The binder, a 63-residue minibinder, covered a mostly helical surface of a winged helix DNA-binding domain protein from Negativicutes. Tyrosines and leucines lined this surface, with charged side chains among them.

Target sequence: MITEVELYKALRKVPSGKENSRQRILIELYMRGQGASQKDLVNALDMRPATVSEQLDILIEQGYVTKHIDFMDKRVSIIGLTSKGEKLGKDLSSSYEDYLKHIFSELSDVEKDELFRLLQKLSK

Starting binder: IPSDPRERRRWRERAEVSVPRLRAAIRIAERKLRAGEGMSPEDYRALIRLLRKVLRVAEEVAQ

The predicted pose of the binder on its target:
């Protein structure tokens, strides 16, 4: 059976006008528990590279995120959380999972699986 | 729904993102059903029904 987070990821592939990109970046970095390249974030979040770059600059300025050149490959930047970023990321991650459980709560497990299957067909 | 006002506001903010996404998904499915594109009419009707169940809860959160 799929999780509500996985189910919502399938729904997110449907074009929409509104996104909270900074929260998504913080949640992703927190859930990884380690640094990530900018490319990793683009792929994991299914966001445009320009959007990720723009939001990372804001998060760095706000003191939530660090960016360092990878010692092993100087073409790669490694993105990590500060202590302030870890605190917020933890809080956002817990709240996000509870929210998603709530909005899918009227669907049975069978219905969640069916919705996932149908959403996969829709995005093709 | 959380009783803590700060958490309740976070849920509202998330619903402000989820509601238009769910509505867009429904509109796309309805258009494709009418056009006969992609999946079967039965599958589109099931998809729309399930999305509307989720949308109703998300709309309640957004209030």
């Amino acid at each position: 059976m799929i999780t509500e987070v996985e189910l919502y990821k399938a729904l997110r592939k449907v074009p929409s006008g509104k996104e909270n990109s900074r929260q998504r970046i913080l949640i992703e970095l927190y859930m990884r528990g380690q640094g990530a390249s900018q490319k990793d974030l683009v792929n994991a979040l299914d966001m445009r590279p320009a959007t990720v770059s723009e939001q990372l600059d804001i998060l760095i300025e706000q003191g939530y995120v660090t960016k360092h050149i990878d010692f092993m490959d100087k073409r790669v930047s490694i993105i990590g959380l500060t202590s302030k970023g870890e605190k917020l990321g933890k809080d956002l991650s817990s709240s996000y999972e509870d929210y998603l459980k709530h909005i899918f709560s009227e669907l049975s497990d069978v219905e969640k699986d069916e919705l996932f299957r149908l959403l996969q067909k829709l995005s093709k | 729904i959380p009783s803590d006002p700060r958490e309740r506001r976070r849920w509202r903010e998330r619903a402000e993102v989820s509601v238009p996404r769910l509505r867009a998904a429904i509109r796309i499915a309805e258009r494709k059903l009418r056009a006969g594109e992609g999946m079967s009419p039965e599958d589109y009707r099931a998809l729309i029904r399930l999305l509307r169940k989720v949308l109703r809860v998300a709309e309640e959160v957004a209030q």

The binder's first helix lay against target S95, Y96 and Y99 and reached Y8 and L11. Its second helix covered the target's hydrophobic residues from I103 to L122. All structures and outcomes were computed, and none was checked by experiment.

Each variant made one swap in the template, the best binder so far, and a swap was carried forward only if it brought a predicted gain.

## Variant 1: position 46

Swapping A to R at position 46 left predicted binding about the same. Alanine had only grazed target L118, whereas arginine rested against it and formed a salt bridge with target E114. Binder R49 meanwhile lost its bridge to target E111, so one ion pair may have offset another.

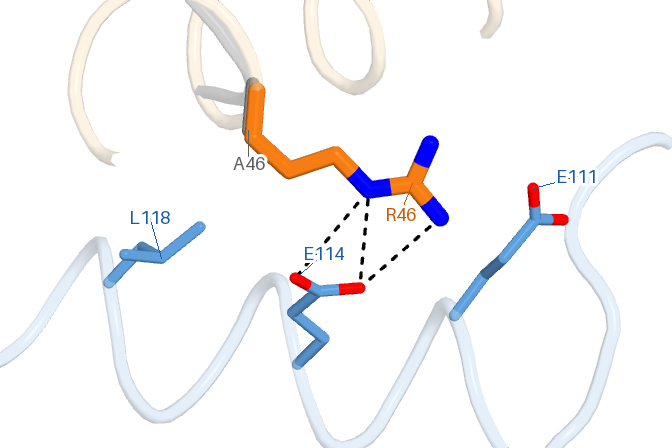
A to R at position 46, with the old side chain gray, the new one orange, and target E111, E114 and L118 blue. The close-ups each come from a single predicted structure, whose polar contacts are dashed; some don't hold up in repeat predictions, and the text doesn't count them.

## Variant 2: position 56

R to K at position 56 made no clear predicted difference. The shorter lysine kept the charge but lost the salt bridge to target E106, which suggested that this pair contributed little.

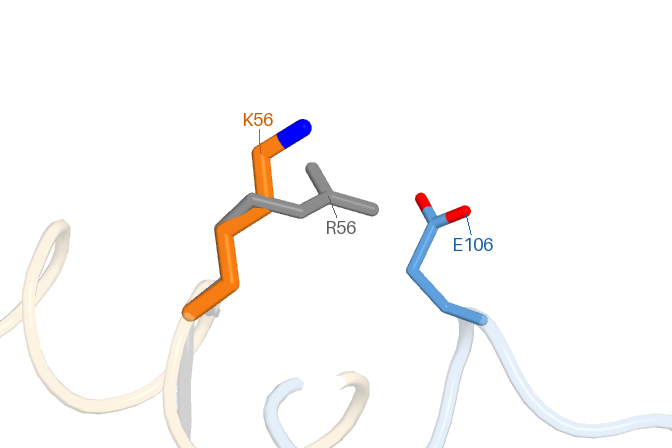
R to K at position 56, beside target E106.

## Variant 3: position 10

R to L at position 10 was predicted to stabilize the complex, and this variant became the template. A salt bridge to target D91 gave way to nonpolar contact with target L92. Covering a hydrophobic side chain may have been worth more than an ion pair that competed with water. The gain came even though binder E7 lost its hydrogen bond to target S95 and now sat near the like charge of target D98.

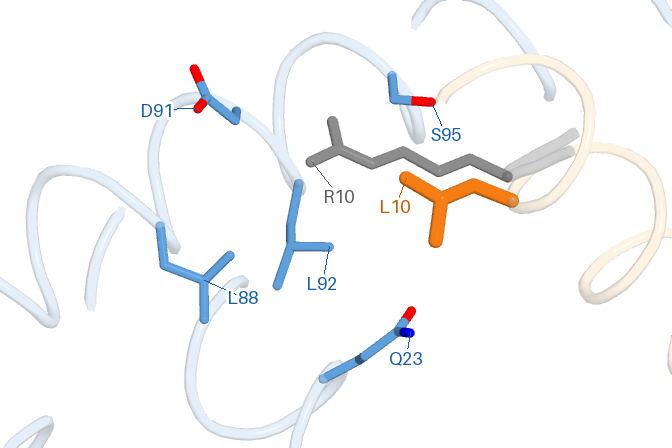
R to L at position 10, with target D91, L92 and S95.

## Variant 4: position 7

With E to R at position 7, the design was predicted to bind better, and the swap was kept. Glutamate had sat close to target D98. Arginine formed salt bridges with target D91 and D98, hydrogen-bonded to S94 and touched S95, while binder R6 also paired with target D91. Relief of charge repulsion on this acidic stretch was a plausible cause.

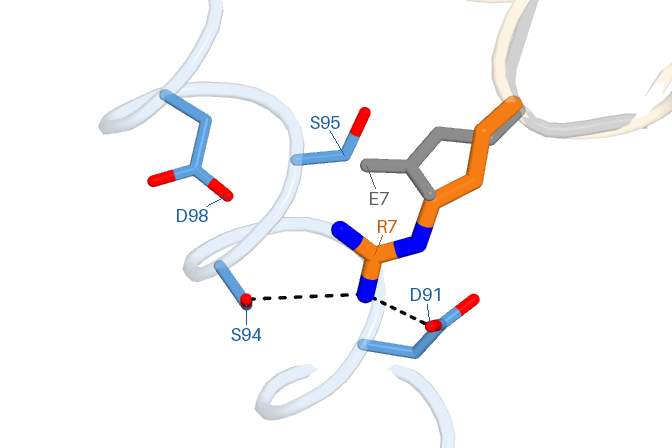
E to R at position 7, with target D91, S94, S95 and D98.

## Variant 5: position 14

R to H at position 14 brought a predicted gain and entered the template. Arginine had hydrogen-bonded to the backbone of target L92. Histidine kept the contacts with target Y96 and Y99 and hydrogen-bonded to S95 and the Y96 backbone. A compact, largely neutral ring may have suited this tyrosine-lined site better than a long cation.

Other hydrogen bonds shifted too. Binder R21 gained bonds to the target backbone at R12 and K18, while binder A15 and S18 lost theirs to target Y99 and Y8, respectively.

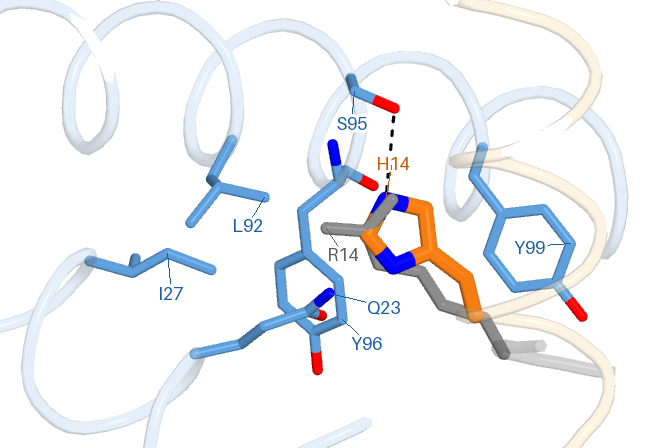
R to H at position 14, with target L92, S95, Y96 and Y99.

## Variant 6: position 49

The prediction hardly moved with R to L at position 49. Arginine only brushed target E111 in this template, and leucine found no lasting partner, so there was apparently little to gain or lose.

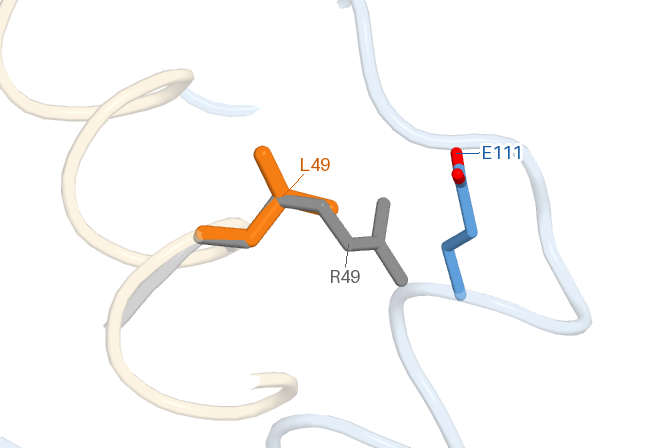
R to L at position 49, beside target E111.

## Variant 7: position 54

V to L at position 54 gave a comparable predicted binder. Leucine stayed against target F104 and L107 but lost valine's contact with I103, and binder I28 came away from target L122. The hydrophobic patch seemed to accept the extra bulk without rewarding it.

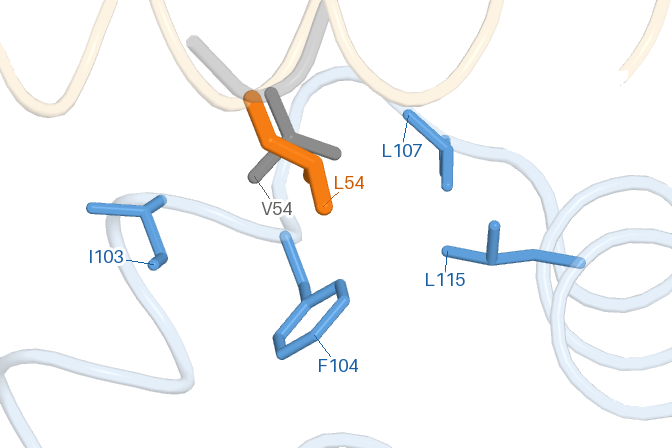
V to L at position 54, with target I103, F104 and L107.

## Variant 8: position 39

M to Q at position 39 was predicted to be neutral. This loop methionine had lain against target K121 and L122, and the polar glutamine kept only K121. Binder D43 also lost its bridge to target R117, but binder K32 met target L122, perhaps compensating.

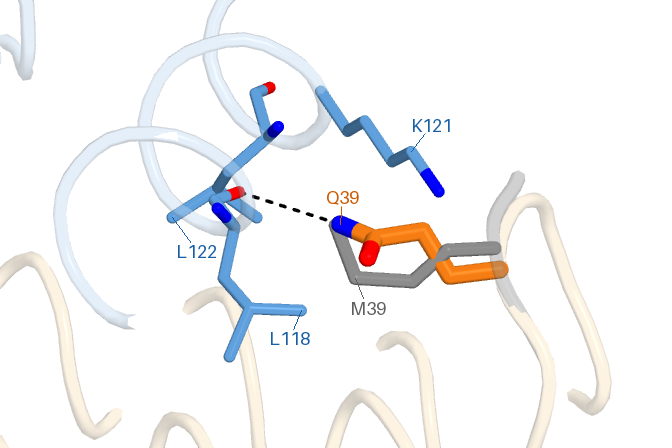
M to Q at position 39, with target L118, K121 and L122.

## Variant 9: position 39

M to W at position 39 produced neither a predicted gain nor a loss. Like glutamine, tryptophan touched target K121 and left target L122 to binder K32. The large ring found no additional partner.

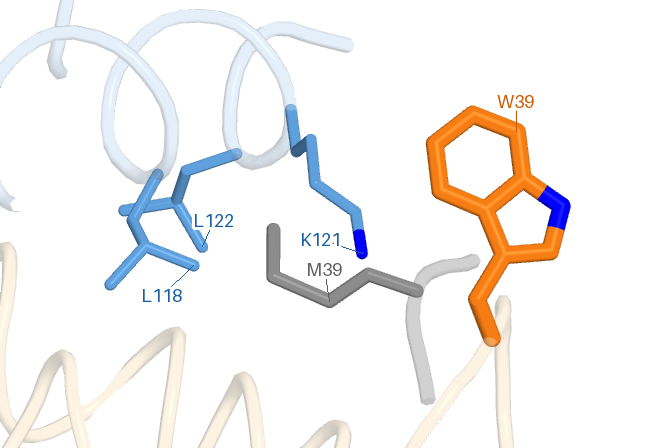
M to W at position 39, with target L118, K121 and L122.

## Variant 10: position 7

After R to N at position 7, the variant was predicted to bind about as well as the template. Asparagine gave up the salt bridge to target D98 and the hydrogen bonds to S94 and the D91 backbone, and scarcely reached S95. The earlier gain here therefore probably owed more to removing glutamate than to arginine's own contacts.

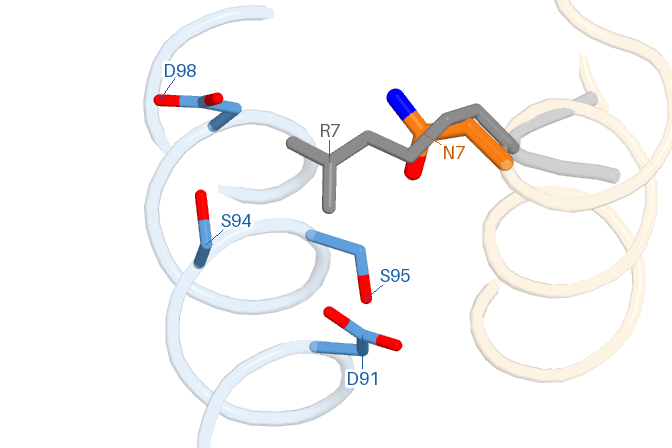
R to N at position 7, with target D91, S94, S95 and D98.

## Variant 11: position 6

R to K at position 6 left the predicted stability of the complex essentially unchanged. Lysine did not maintain arginine's salt bridge to target D91, so that pair also appeared dispensable.

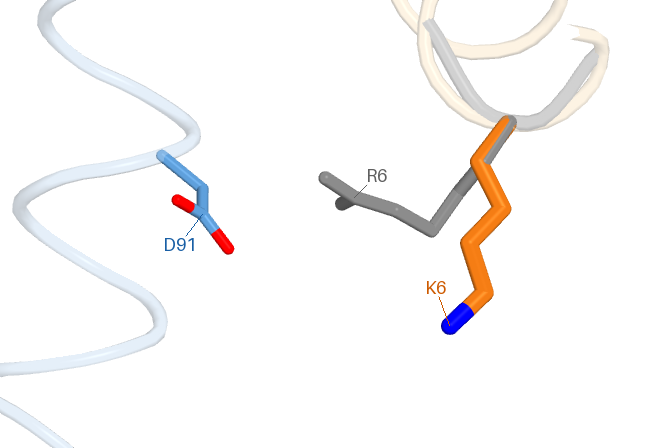
R to K at position 6, beside target D91.

## Variant 12: position 17

V to T at position 17 had little predicted effect. Valine had leaned on the target loop at K18, E19 and N20. Threonine, similar in shape but bearing a hydroxyl, kept all but N20, and this polar loop seemed to tolerate either.

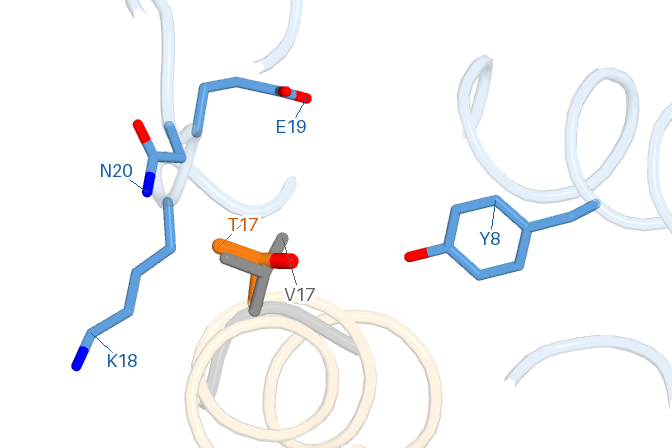
V to T at position 17, with target K18, E19 and N20.

## Variant 13: position 7

R to H at position 7 came out level with the template in predicted binding. Arginine's contacts along target D91 to D98 disappeared and histidine made no steady replacements, though binder I1 settled against target H102. This again suggested that the position mainly needed to avoid a negative charge.

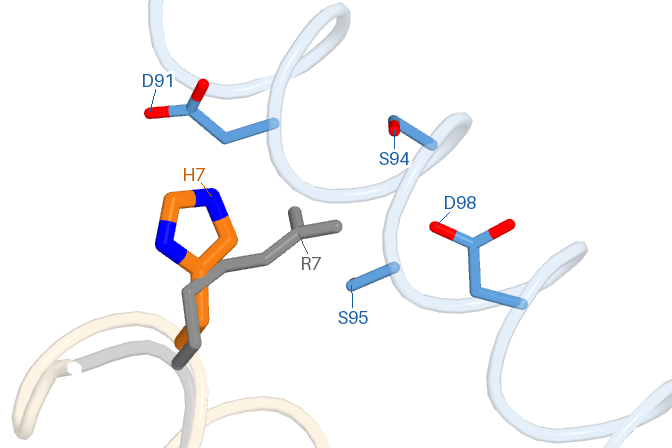
R to H at position 7, with target D91, S94, S95 and D98.

## Variant 14: position 18

S to D at position 18 was predicted to destabilize the complex, so serine stayed. Serine had sat against target Y8 and Y99, hydrogen-bonding to Y99. Aspartate bonded to both tyrosines, but binder H14 lost its hold on target S95. The cost of stripping water from a carboxylate between aromatic rings, together with that disturbance, may have outweighed the added bond.

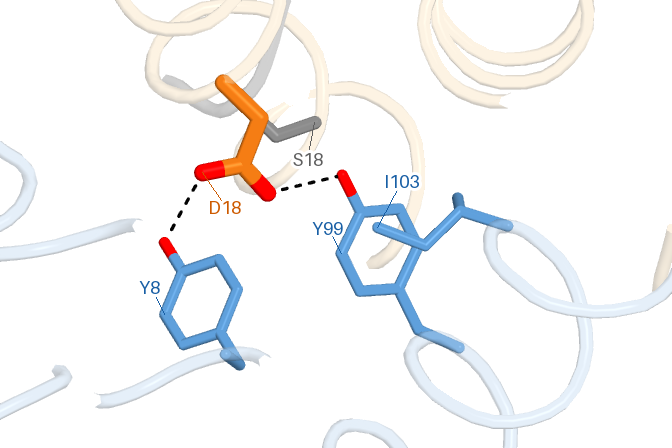
S to D at position 18, with target Y8, Y99 and I103.

## Variant 15: position 14

Predicted binding held steady with H to F at position 14. Phenylalanine lacked histidine's hydrogen bonds, but remained against target S95, Y96 and Y99 and also reached Q23 and L92. A ring without a fixed charge thus seemed to matter more than those particular bonds.

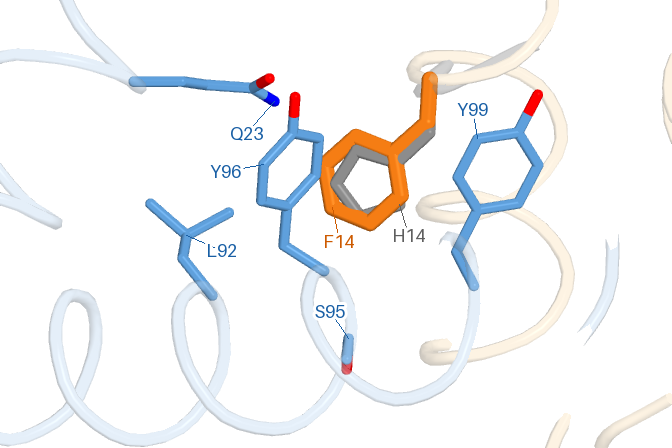
H to F at position 14, with target Q23, L92, S95, Y96 and Y99.

## Variant 16: position 43

D to L at position 43 yielded neither a better nor a poorer predicted binder. Leucine kept the contact with target L118 and forfeited the salt bridges to R117 and K121, which may have offered little net benefit in water.

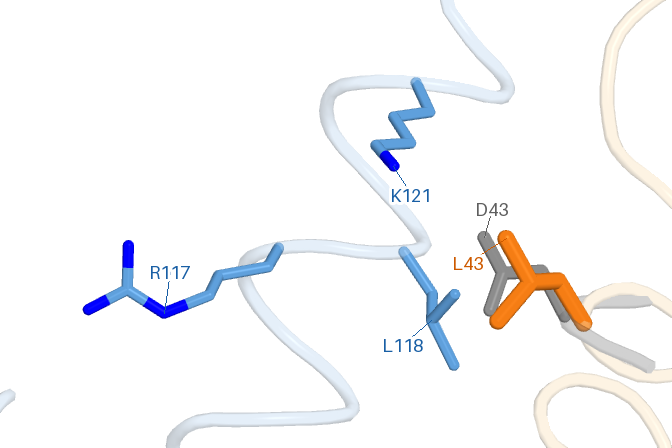
D to L at position 43, with target R117, L118 and K121.

## Variant 17: position 22

L to A at position 22 caused no appreciable predicted change. Alanine was too short to keep leucine's contact with target L11, while farther off binder L10 regained target L92. The contacts did not clearly explain this tolerance.

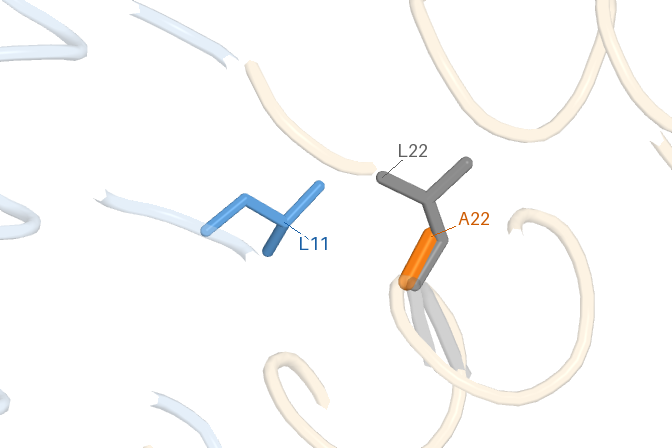
L to A at position 22, beside target L11.

## Variant 18: position 50

L to I at position 50 was predicted to leave the complex about as stable as before. Both isomers touched target E114 and L115, and isoleucine traded target E111 for L107, apparently an even exchange.

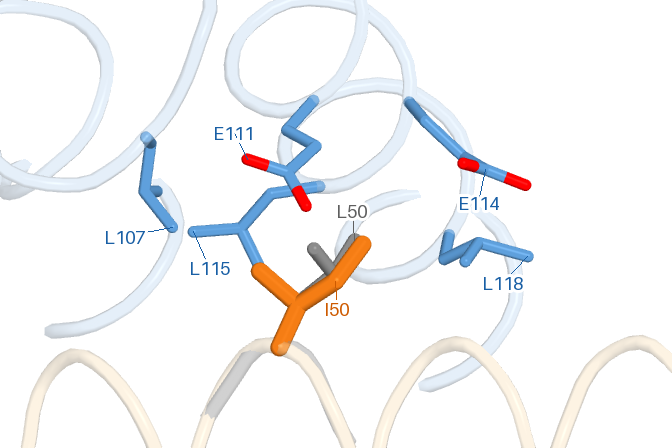
L to I at position 50, with target L107, E111, E114 and L115.

## The final template

The best design was variant 5, which combined R to L at position 10, E to R at position 7 and R to H at position 14. It was predicted to bind far better than the starting binder, with a confidently modelled interface.

Final binder: IPSDPRRRRLWREHAEVSVPRLRAAIRIAERKLRAGEGMSPEDYRALIRLLRKVLRVAEEVAQ

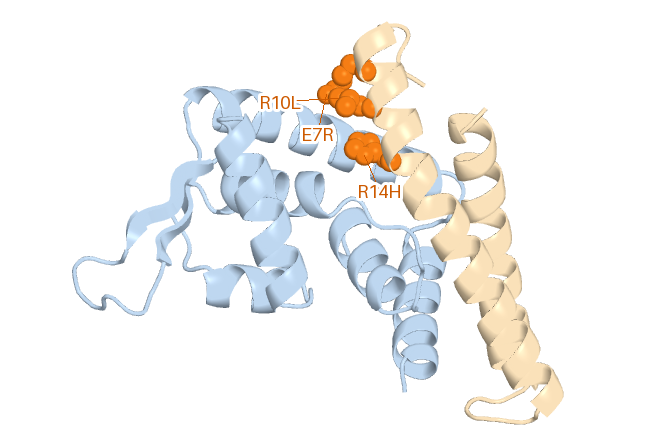
The final complex, with the target pale blue, the binder pale orange and the side chains that differ from the start as orange spheres.

## What the predictions favored

All the predicted gains arose where the binder's first helix faced target D91 to Y99. At binder position 7, arginine, asparagine and histidine served similarly once glutamate was gone. Position 10 favored nonpolar leucine over arginine, although its contact with target L92 came and went, and it finally lay against D91 and S95. Position 14 favored a ring, either histidine or phenylalanine, and position 18 favored small, neutral serine over aspartate.

Elsewhere, binder W11 lay against target Y99 and H102, and binder R21 hydrogen-bonded to target Y8 and the nearby backbone and paired with E19. Binder L47, L50, L51, V54 and V57 covered the target's hydrophobic stretch. Of these positions only 50 and 54 were varied, and both accepted another aliphatic side chain, so the importance of the rest was inferred from contacts alone.

Overall, the predictions favored designs with this nonpolar cover and without acidic side chains near target D98 or between target Y8 and Y99. Adding a peripheral salt bridge or enlarging the binder's loop residue 39 brought no predicted advantage.